# Trials on a nanobody against an oxidoreductase FAD/NAD(P)-binding domain

## The surface and the starting binder

The surface covered by the binder lies near the end of the target chain, where one face of a helix meets a strand and the loops beside it. Its middle is greasy, built from leucine, isoleucine, methionine, valine and phenylalanine side chains. Its rim is polar and charged, with lysine on one side and aspartates on the other.

The target is an oxidoreductase FAD/NAD(P)-binding domain-containing protein from Pseudomonadota, and the binder is a nanobody, a single antibody domain. Every structure and every effect on binding described here was computed from models, and none has been tested in the laboratory.

Target sequence: MAYLRENIERDILCIAGGSGLAPMISIARGTFSSPRMVGRKLSFFYGARTLQDVCGLDMLTTLPQWQERGTYQAVVSGANEEDPLPEGHLRGFVHDAVAQTYGDRLQHMEIYFAGPAMMGQSLLKTLIDLKVPMDQVHFDQFY

Starting binder sequence: DVQLVESGGGLVQPGGSLRLSCAASESIIRKGNMAWYRQGPGEQRELVAVISKGGIAAYADSVKGRFTISRDNAKNMVYLLMSNLRPEDTAVYYCNRGENGPWGQGTQVTVSS

Computed backbone of the complex, before any changes:
């Protein structure tokens, strides 16, 4: 089970898809409420197949200090190249978006993810390729 | 309770196959993600494969397509099937949950003609 590591100083990366939203929101709530993690930054990526499936931002923006400590990025994989996306959305898969955004800086983040099995496999492969220590990677069971 | 025991290593010719096994307390392997690492002479330990509790696997590029990680949760075992072995696969192989030990003694794999 993925659960929040409060004793670690690294900034937090949460990556969710499908039913993995709930456990990743729980990590975010814990990060923002913990007296041991005051000021800790959190980046939240949500991978969706369609624009209609994008969700989670409304739950995050209610967290105290979200504007100072948090970012949210939706990544939509099923949109055609010619179809427009709303401002602030990325096209493609979440594992590619995370790698493009952070690169080898992922080695210095505490990473939590939950979602569909194929998303999890792609994320693990990406993290292995970028040599992220597995002790910093926490993922829920893929259902 | 965190004793990890690797086995199944040996001397094999290039192109050969070996199956490594990892045993530990039932609570460690059955309940969590597991990985295989290797350390060649004078080298840092590197991750070669990881498998989630639910059976989703990923591999380092150096072994992709040749190695298969698997698990048997009922037997509390993790395995590494190594095929088409090359001399550069020569290393001590370890299983672990992550990188923060404790490490077992490992099992030596030597690929030589």
């Amino acid at each position: 089970m993925a659960y929040l590591r409060e004793n670690i100083e690294r900034d937090i990366l949460c990556i969710a898809g499908g039913s993995g939203l709930a456990p990743m929101i729980s990590i975010a709530r814990g990060t923002f409420s913990s007296p041991r993690m005051v000021g800790r930054k959190l980046s939240f990526f949500y991978g969706a197949r369609t624009l209609q499936d994008v969700c989670g931002l409304d739950m995050l923006t209610t967290l105290p200090q979200w504007q100072e400590r948090g970012t949210y990025q939706a990544v939509v994989s099923g949109a055609n190249e010619e179809d427009p996306l709303p401002e602030g959305h990325l096209r493609g898969f979440v594992h590619d978006a995370v790698a493009q955004t952070y690169g080898d800086r992922l080695q210095h983040m505490e990473i939590y993810f939950a979602g569909p099995a194929m998303m999890g496999q792609s994320l693990l492969k990406t993290l292995i390729d970028l040599k992220v220590p597995m002790d910093q990677v926490h993922f829920d069971q893929f259902y | 309770d965190v004793q990890l025991v690797e086995s199944g290593g040996g001397l094999v010719q290039p192109g050969g196959s070996l199956r490594l096994s990892c045993a530990a307390s039932e609570s460690i392997i059955r309940k969590g993600n597991m990985a295989w690492y290797r350390q060649g002479p004078g080298e840092q330990r590197e991750l070669v494969a990881v498998i989630s509790k639910g059976g989703i696997a990923a591999y380092a590029d150096s072994v992709k397509g040749r190695f298969t990680i698997s698990r048997d949760n009922a037997k509390n075992m993790v395995y590494l099937l190594m095929s088409n072995l090359r001399p550069e696969d020569t290393a001590v192989y370890y299983c672990n949950r992550g990188e923060n030990g404790p490490w077992g003694q490992g099992t030596q794999v030597t690929v030589s003609s």

Residues are numbered sequentially along each chain, so binder numbers may differ from standard antibody schemes.

In the starting model, binder V50 and A58 lay against target L124, and A58 also touched target K125. Binder L47 covered target I128 and M134, while binder N33 sat against target F139. Binder I56 rested on target Q121 and F142, and the backbone of neighboring A57 hydrogen-bonded to target Q121. Binder D61 formed a salt bridge with target K125. In CDR3, the backbones of binder E99 and N100 hydrogen-bonded to target D135, although the negative charge of E99 also lay close to that aspartate. This design was the first current lead.

## Trial 1: V50W/I56A

Trial 1 made the substitutions V50W and I56A in the starting design. Predicted affinity was far lower, and the current lead stayed in place. Binder V50 had been a compact contact for target L124, and I56 had covered target Q121 and F142. The model of the variant was too uncertain to show what replaced those contacts. One substitution added a large aromatic ring and the other removed most of a greasy side chain, so a poorer fit in size is a reasonable inference. The trial cannot say which change mattered more.

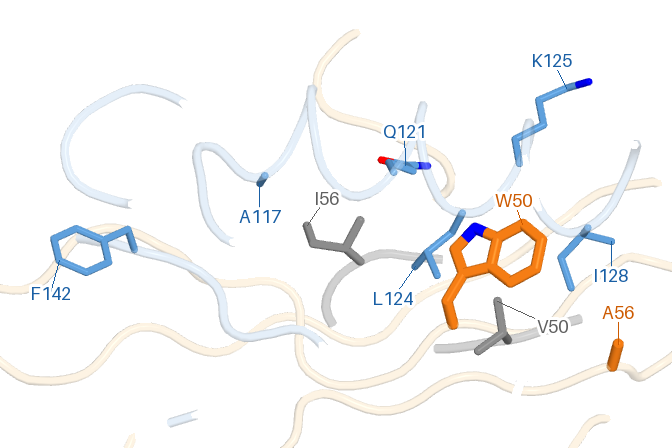
Close-up of V50W and I56A with target residues A117, Q121, L124, K125, I128 and F142; here and in the other close-ups the old side chain is gray, the new one orange and the target's residues blue. In every panel, a dashed line is a polar contact in that particular model; the text follows the consensus of the predictions, so the two can differ.

## Trial 2: I56P/E99P

Trial 2 placed proline at two positions, I56P in CDR2 and E99P in CDR3. The pair was predicted to bind far worse, so the lead did not change. Before the substitutions, binder I56 lay on target Q121 and F142. Binder E99 touched target P133 and hydrogen-bonded through its backbone to target D135. No reliable arrangement emerged for the variant. Proline is rigid, and it may have suited neither loop, but the two effects were not separated.

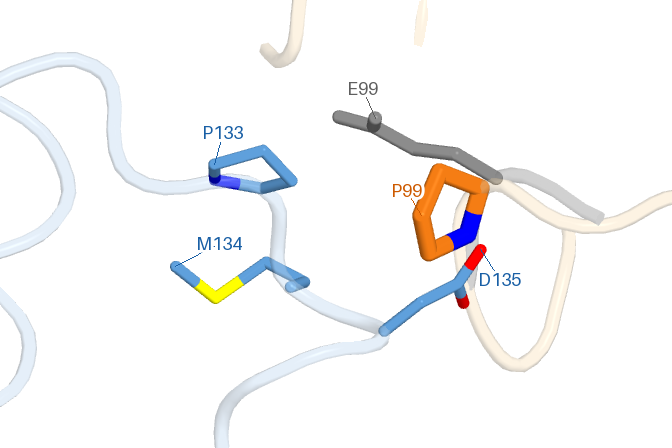
Close-up of E99P, laid onto the earlier design's pose, with target residues P133, M134 and D135.

## Trial 3: A57L/E99L

Trial 3 combined A57L with E99L. The result was a large predicted loss, and the starting design remained the current lead. Binder A57 had offered target Q121 a backbone hydrogen bond from a small residue, while E99 had held target P133 and D135. The modeled position of the variant was not dependable, so the fate of those contacts is unknown. Leucine is much bulkier than alanine, and crowding at position 57 may have contributed. The loss of glutamate at 99 may have done so too.

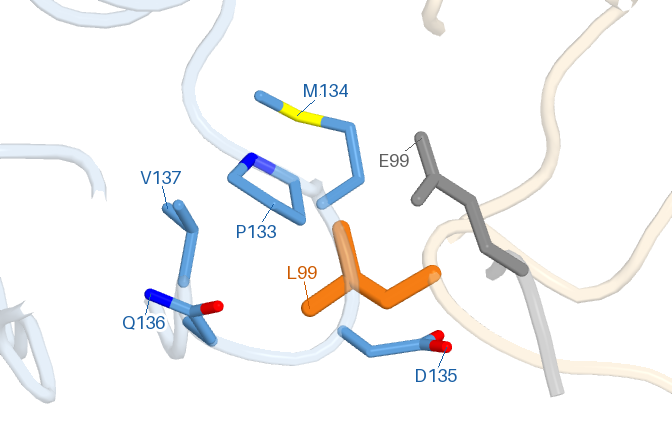
Close-up of E99L, laid onto the earlier design's pose, with target residues P133, M134, D135, Q136 and V137.

## Trial 4: K53V/I56V

Trial 4 tested valine twice in CDR2, as K53V and I56V. The variant was predicted to bind worse, a plain loss, and it was not carried forward. Binder K53 had lain along target Q141, and I56 had covered target Q121 and F142. The new contacts could not be placed with confidence. Valine is shorter than either original side chain, so reduced reach is a plausible reason, though the share of each position is unknown.

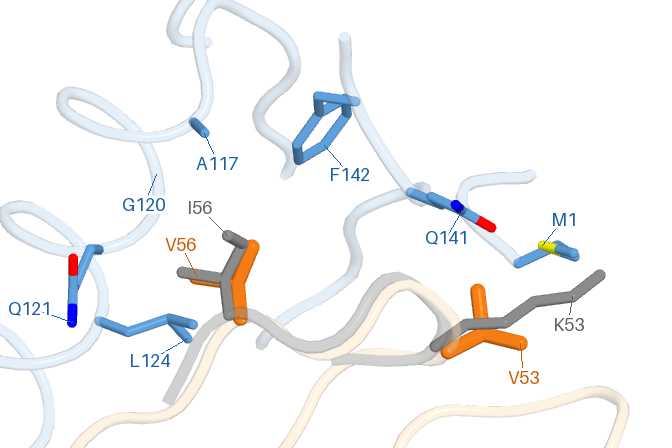
Close-up of I56V and K53V with target residues M1, A117, G120, Q121, L124, Q141 and F142.

## Trial 5: A58L/G98P

Trial 5 introduced A58L in CDR2 and G98P in CDR3. Predicted affinity fell by a large margin, leaving the lead unchanged. Binder A58 had fitted against target L124 and K125, whereas G98 had made only slight contact with target D135. The variant's pose was unresolved. The larger leucine may have been too big for the space beside the target helix, but the stiffer proline could equally have disturbed CDR3.

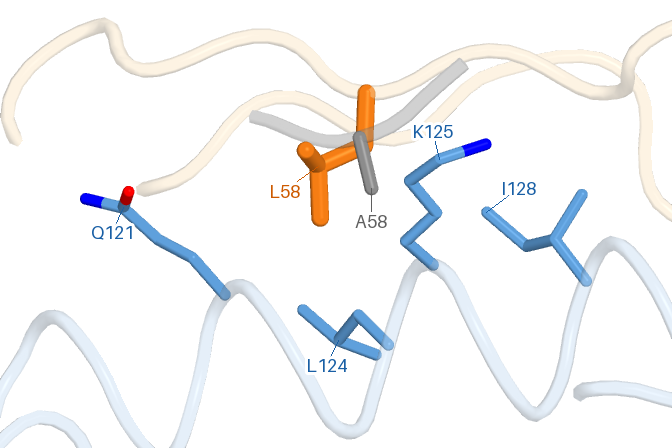
Close-up of A58L with target residues Q121, L124, K125 and I128.

## Trial 6: S52F/E99L

Trial 6 paired S52F with E99L. A large predicted loss followed, and the starting design was kept. Binder S52 had been a small residue touching target F142, and E99 had made its contacts with target P133 and D135. Where the new side chains would settle was unclear in the model. Phenylalanine is far larger than serine, so crowding at 52 is possible. E99L had also accompanied a large loss in Trial 3, but with a different partner.

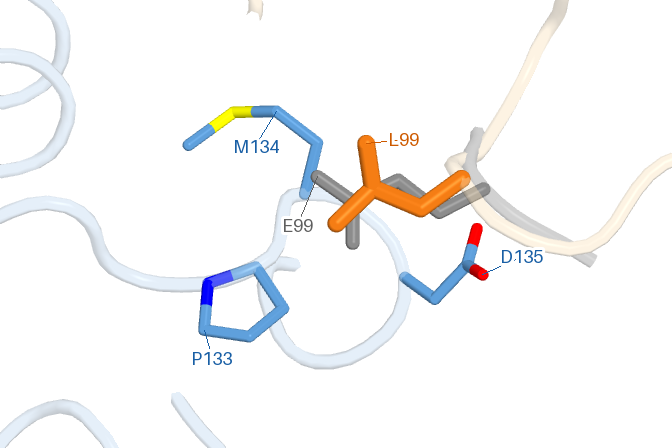
Close-up of E99L, laid onto the earlier design's pose, with target residues P133, M134 and D135.

## Trial 7: K31R/G54S

Trial 7 changed K31R in CDR1 and G54S in CDR2. Predicted affinity was higher, a plain gain, and this variant became the current lead. Neither original residue had a lasting contact with the target. Afterward, binder R31 still had none, while S54 came just within reach of target Q141. K31R preserved the positive charge, and G54S added a small polar group at the rim. These contacts are too slight to account for the gain, and the pair leaves its source open.

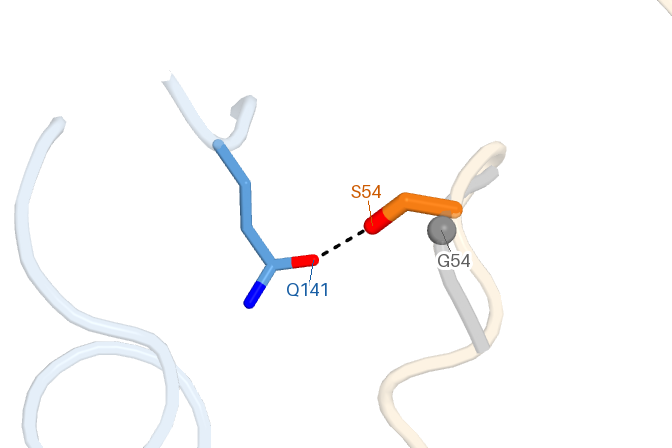
Close-up of G54S with target residue Q141.

## Trial 8: A57L/A58I

Trial 8 started from the K31R/G54S lead and enlarged two neighboring alanines, as A57L and A58I. The variant was predicted to bind far worse, and the lead was retained. Binder A57 had supplied the backbone hydrogen bond to target Q121, and A58 had lain against target L124 and K125. The model gave no trustworthy view of the altered loop. Both new side chains are much bulkier than alanine, so crowding against the target helix is the likely inference.

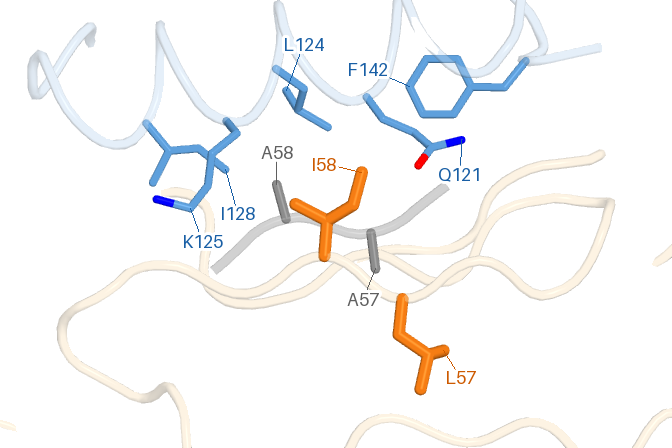
Close-up of A58I and A57L with target residues Q121, L124, K125, I128 and F142.

## Trial 9: S52P/R97S

Trial 9 joined S52P to R97S. Predicted affinity was lower, though not drastically, and the lead stood. In this lead, binder S52 touched target F139, and R97 made only light contact with target D135. Proline at 52 kept target F139 and added target Q141. Serine at 97 lost the light contact with D135, and binder V50 no longer covered target I128. Removing a positive charge near an aspartate may have hurt, as may the lost V50 contact.

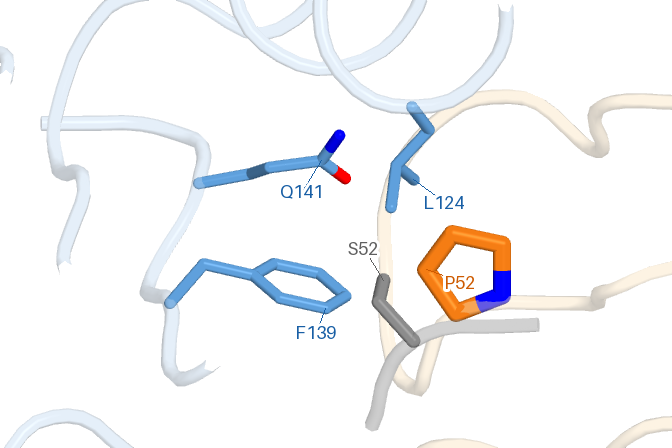
Close-up of S52P with target residues L124, F139 and Q141.

## Trial 10: A57G/N100H

Trial 10 made A57G and N100H together. The outcome was a large predicted loss, with no change of lead. Binder A57 had its backbone hydrogen bond to target Q121. Binder N100 met target D135 through hydrogen bonds from both backbone and side chain, as well as close packing. None of this could be traced reliably in the variant. Glycine makes a loop more flexible, which may have weakened the setting for the bond at 57, but histidine at 100 could be just as responsible.

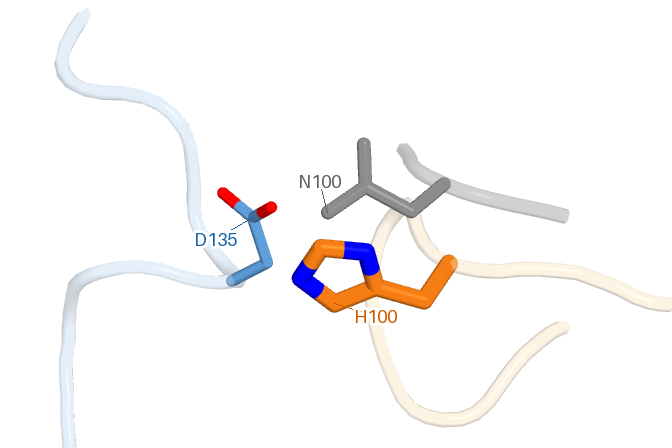
Close-up of N100H with target residue D135.

## Trial 11: Y59F/N100D

Trial 11 tested Y59F alongside N100D. It was predicted to bind far worse, and the lead remained. Binder Y59 had only grazed target K125 and I128, while N100 was closely engaged with target D135. The variant could not be positioned with confidence. Aspartate at 100 would bring a negative charge toward the negative target D135, so repulsion is a sensible inference. Y59F, which removes a hydroxyl group, cannot be excluded as a contributor.

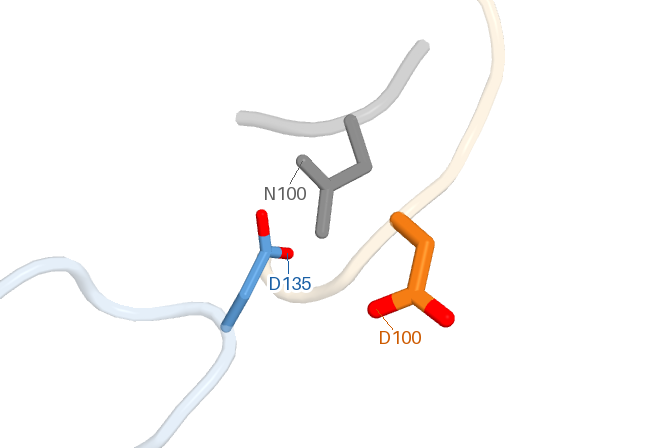
Close-up of N100D, laid onto the earlier design's pose, with target residue D135.

## Trial 12: N33F/A57S

Trial 12 substituted N33F in CDR1 and A57S in CDR2. The predicted gain was large, and the variant became the current lead. Binder N33 had touched target F139. F33 covered target M134, F139 and D140, and its backbone hydrogen-bonded to D140. S57 preserved the backbone bond to target Q121. Elsewhere, binder I56 reached target Y143 and R97 formed a salt bridge with target D140, while S52 lost its contact with target F139. A greasy side chain at 33 probably suited this greasy surface better than asparagine, although A57S was not tested alone.

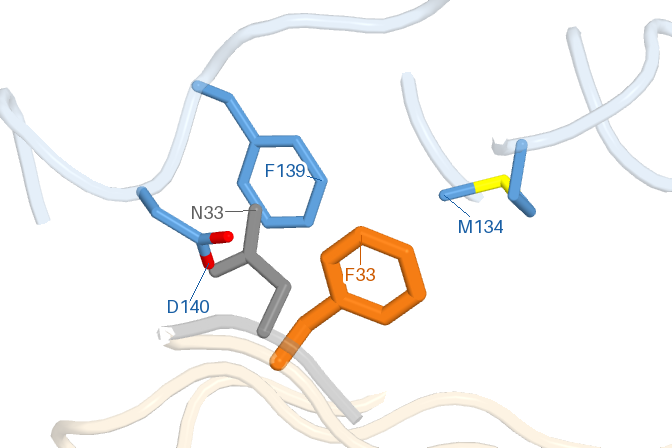
Close-up of N33F with target residues M134, F139 and D140.

## Trial 13: F33T/N100A

Trial 13 replaced F33 with threonine and N100 with alanine, written F33T/N100A. Predicted affinity was far lower, so the N33F/A57S variant stayed in the lead. Binder F33 had covered target M134, F139 and D140, and N100 had bonded to target D135 through both side chain and backbone. The variant's own contacts were too uncertain to read. Threonine is smaller and more polar than phenylalanine, and alanine cannot form a side-chain hydrogen bond. Either loss could have contributed.

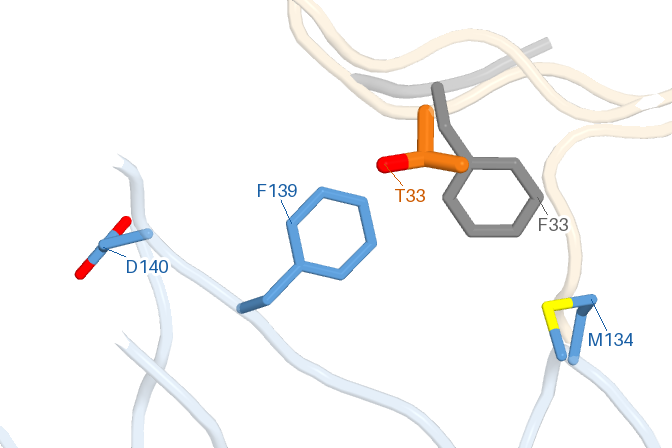
Close-up of F33T with target residues M134, F139 and D140.

## Trial 14: F33L/G101S

Trial 14 tested F33L together with G101S. The variant was predicted to bind better, a plain gain, and it was carried forward as the current lead. Binder L33 gave up the contacts with target M134 and D140, kept F139, and gained L124 and V137. S101 formed a hydrogen bond to target D135, and binder S52 regained target F139. In exchange, I56 lost target Y143, R97 lost its salt bridge with D140, and the side chain of N100 lost its bond to D135. Leucine may simply have suited the greasy patch better, but S101 may also deserve some credit.

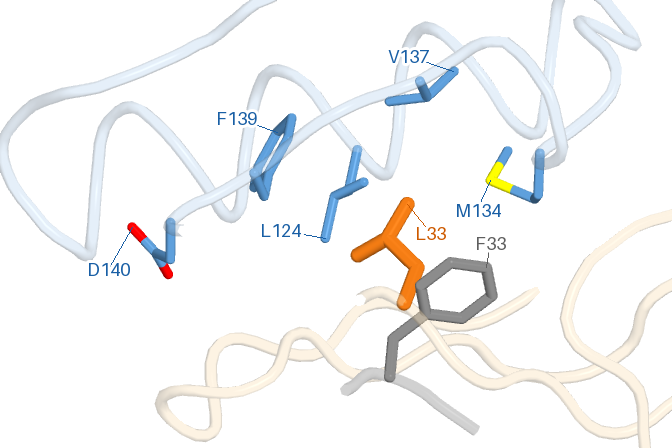
Close-up of F33L with target residues L124, M134, V137, F139 and D140.

## Trial 15: L33Q/R97H

Trial 15 changed L33Q and R97H. A large predicted loss resulted, and the lead did not move. The side chain of binder Q33 hydrogen-bonded to the backbones of target M134 and V137 and still touched F139, but the greasy contacts with L124 and V137 were gone. H97 made the same light contacts with target M134 and D135 as R97 had. Binder V50 also lost M134, and S101 lost its bond to D135. The new hydrogen bonds probably did not repay the cost of placing a polar side chain in a greasy patch.

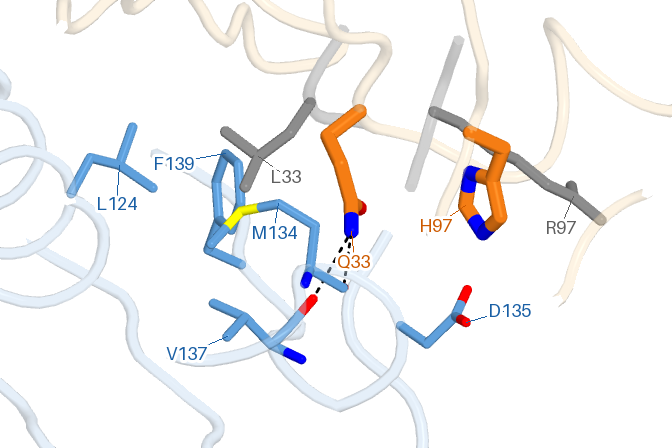
Close-up of L33Q and R97H with target residues L124, M134, D135, V137 and F139.

## Trial 16: G32S/L33P

Trial 16 made two adjacent CDR1 substitutions, G32S and L33P. The pair was predicted to bind far worse and was set aside. Binder P33 kept target F139 but lost L124 and V137, while S32 lost the faint contact G32 had made with Q141. The disturbance extended further. Binder V50 lost target M134, and E99 exchanged its contacts with P133 and the M134 backbone for a salt bridge with target R5. Proline's rigidity and smaller greasy surface may explain part of this, though G32S was present too.

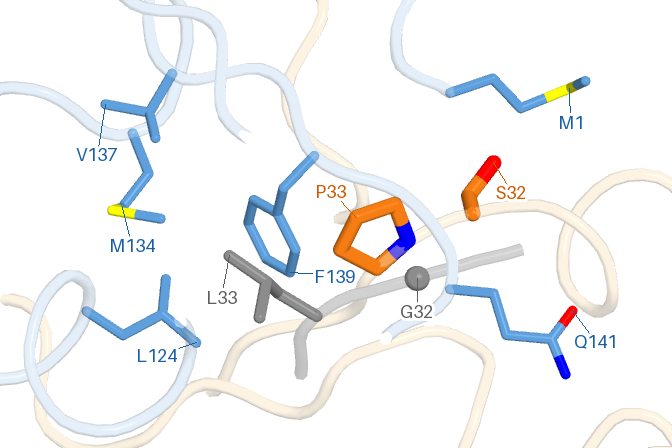
Close-up of L33P and G32S with target residues M1, L124, M134, V137, F139 and Q141.

## Trial 17: R31L/G32Y

Trial 17 substituted R31L and G32Y. Predicted affinity was lower by a plain margin, and the lead was kept. In the lead, the backbone of binder R31 hydrogen-bonded to target Q141, and G32 lay lightly against the same residue. Neither replacement held a lasting target contact. Nearby, binder L33 gained target M134 but lost L124 and V137, and V50 lost M134. The bulky tyrosine in place of glycine may have shifted the loop, but R31L could have done the same.

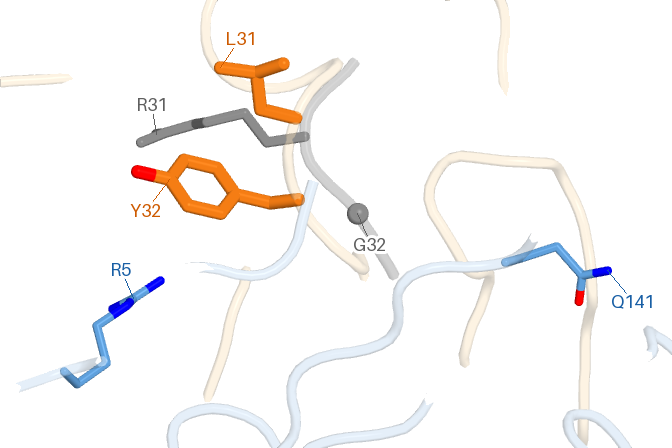
Close-up of R31L and G32Y with target residues R5 and Q141.

## Trial 18: S52T/E99R

Trial 18 combined S52T with E99R. It was predicted to bind worse, and the lead was unchanged. Binder T52 kept target F139 but lost the hydrogen bond S52 had made to D140. R99 still touched target P133 but lost the bonds to D135 and to the M134 backbone. Binder L33 also lost L124 and F139, and S101 lost D135, while N100 gained a hydrogen bond there. Arginine should be attracted to D135, so charge alone does not explain the result. The lost hydrogen bonds are a likelier reason.

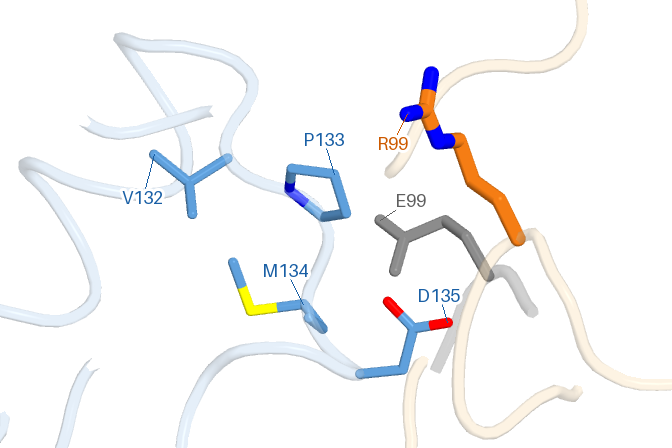
Close-up of E99R with target residues V132, P133, M134 and D135.

## The final design

The overall best was the Trial 14 variant. Relative to the start, it carries K31R, N33L, G54S, A57S and G101S. Its predicted affinity was far higher than that of the starting design, and its interface was modeled with confidence.

Final binder sequence: DVQLVESGGGLVQPGGSLRLSCAASESIIRRGLMAWYRQGPGEQRELVAVISKSGISAYADSVKGRFTISRDNAKNMVYLLMSNLRPEDTAVYYCNRGENSPWGQGTQVTVSS

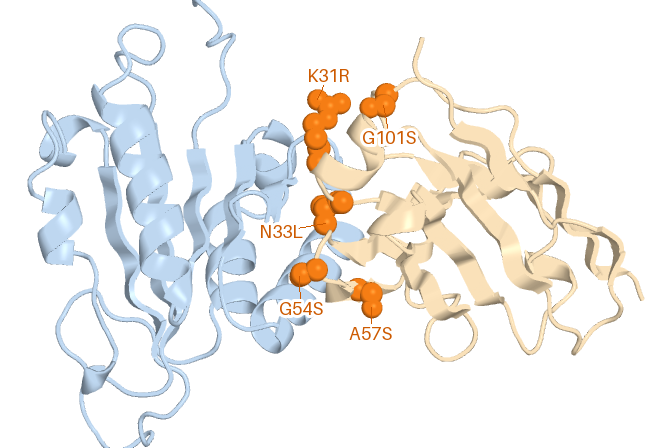
The whole final complex, with the target in pale blue, the binder in pale orange and the side chains that differ from the start shown as orange spheres.

## What this target wants from a binder

The predictions favor a greasy, flexible side chain at binder position 33, facing target L124, V137 and F139. Phenylalanine accompanied a large gain over asparagine and leucine a further one, while threonine, glutamine and proline accompanied large losses. All of these came with partner substitutions, so the pattern is stronger than any single comparison.

Around that center, the modeled interface relies on medium-sized greasy residues. V50 and L47 cover target I128 and M134, and V50 also reaches L124. I56 lies on the helix at A117, G120 and Q121. Tryptophan at 50 and alanine, proline or valine at 56 all appeared in variants predicted to be worse. L47 was never varied.

Positions 52, 57 and 58 appear to want small side chains. Serine at 52 was favored over phenylalanine, proline and threonine. At 57, serine appeared in a gain, while leucine and glycine appeared in losses. Alanine at 58 was favored over leucine and isoleucine. Each of these readings is provisional because the substitutions came in pairs.

At the polar rim, E99 is worth keeping despite its closeness to target D135, since it also bonds to the M134 backbone. Proline, leucine and arginine there all accompanied predicted losses. N100 also favors its original asparagine over histidine, aspartate and alanine. Serine at 101 can add a hydrogen bond to D135, and serine at 54 one to D140, though neither was isolated. D61 pairs with target K125 and was left untested.

The predictions therefore favor a compact greasy center and short polar groups toward the aspartates. They advise against bulk beside the helix, polar side chains at position 33, and proline in the contacting loops.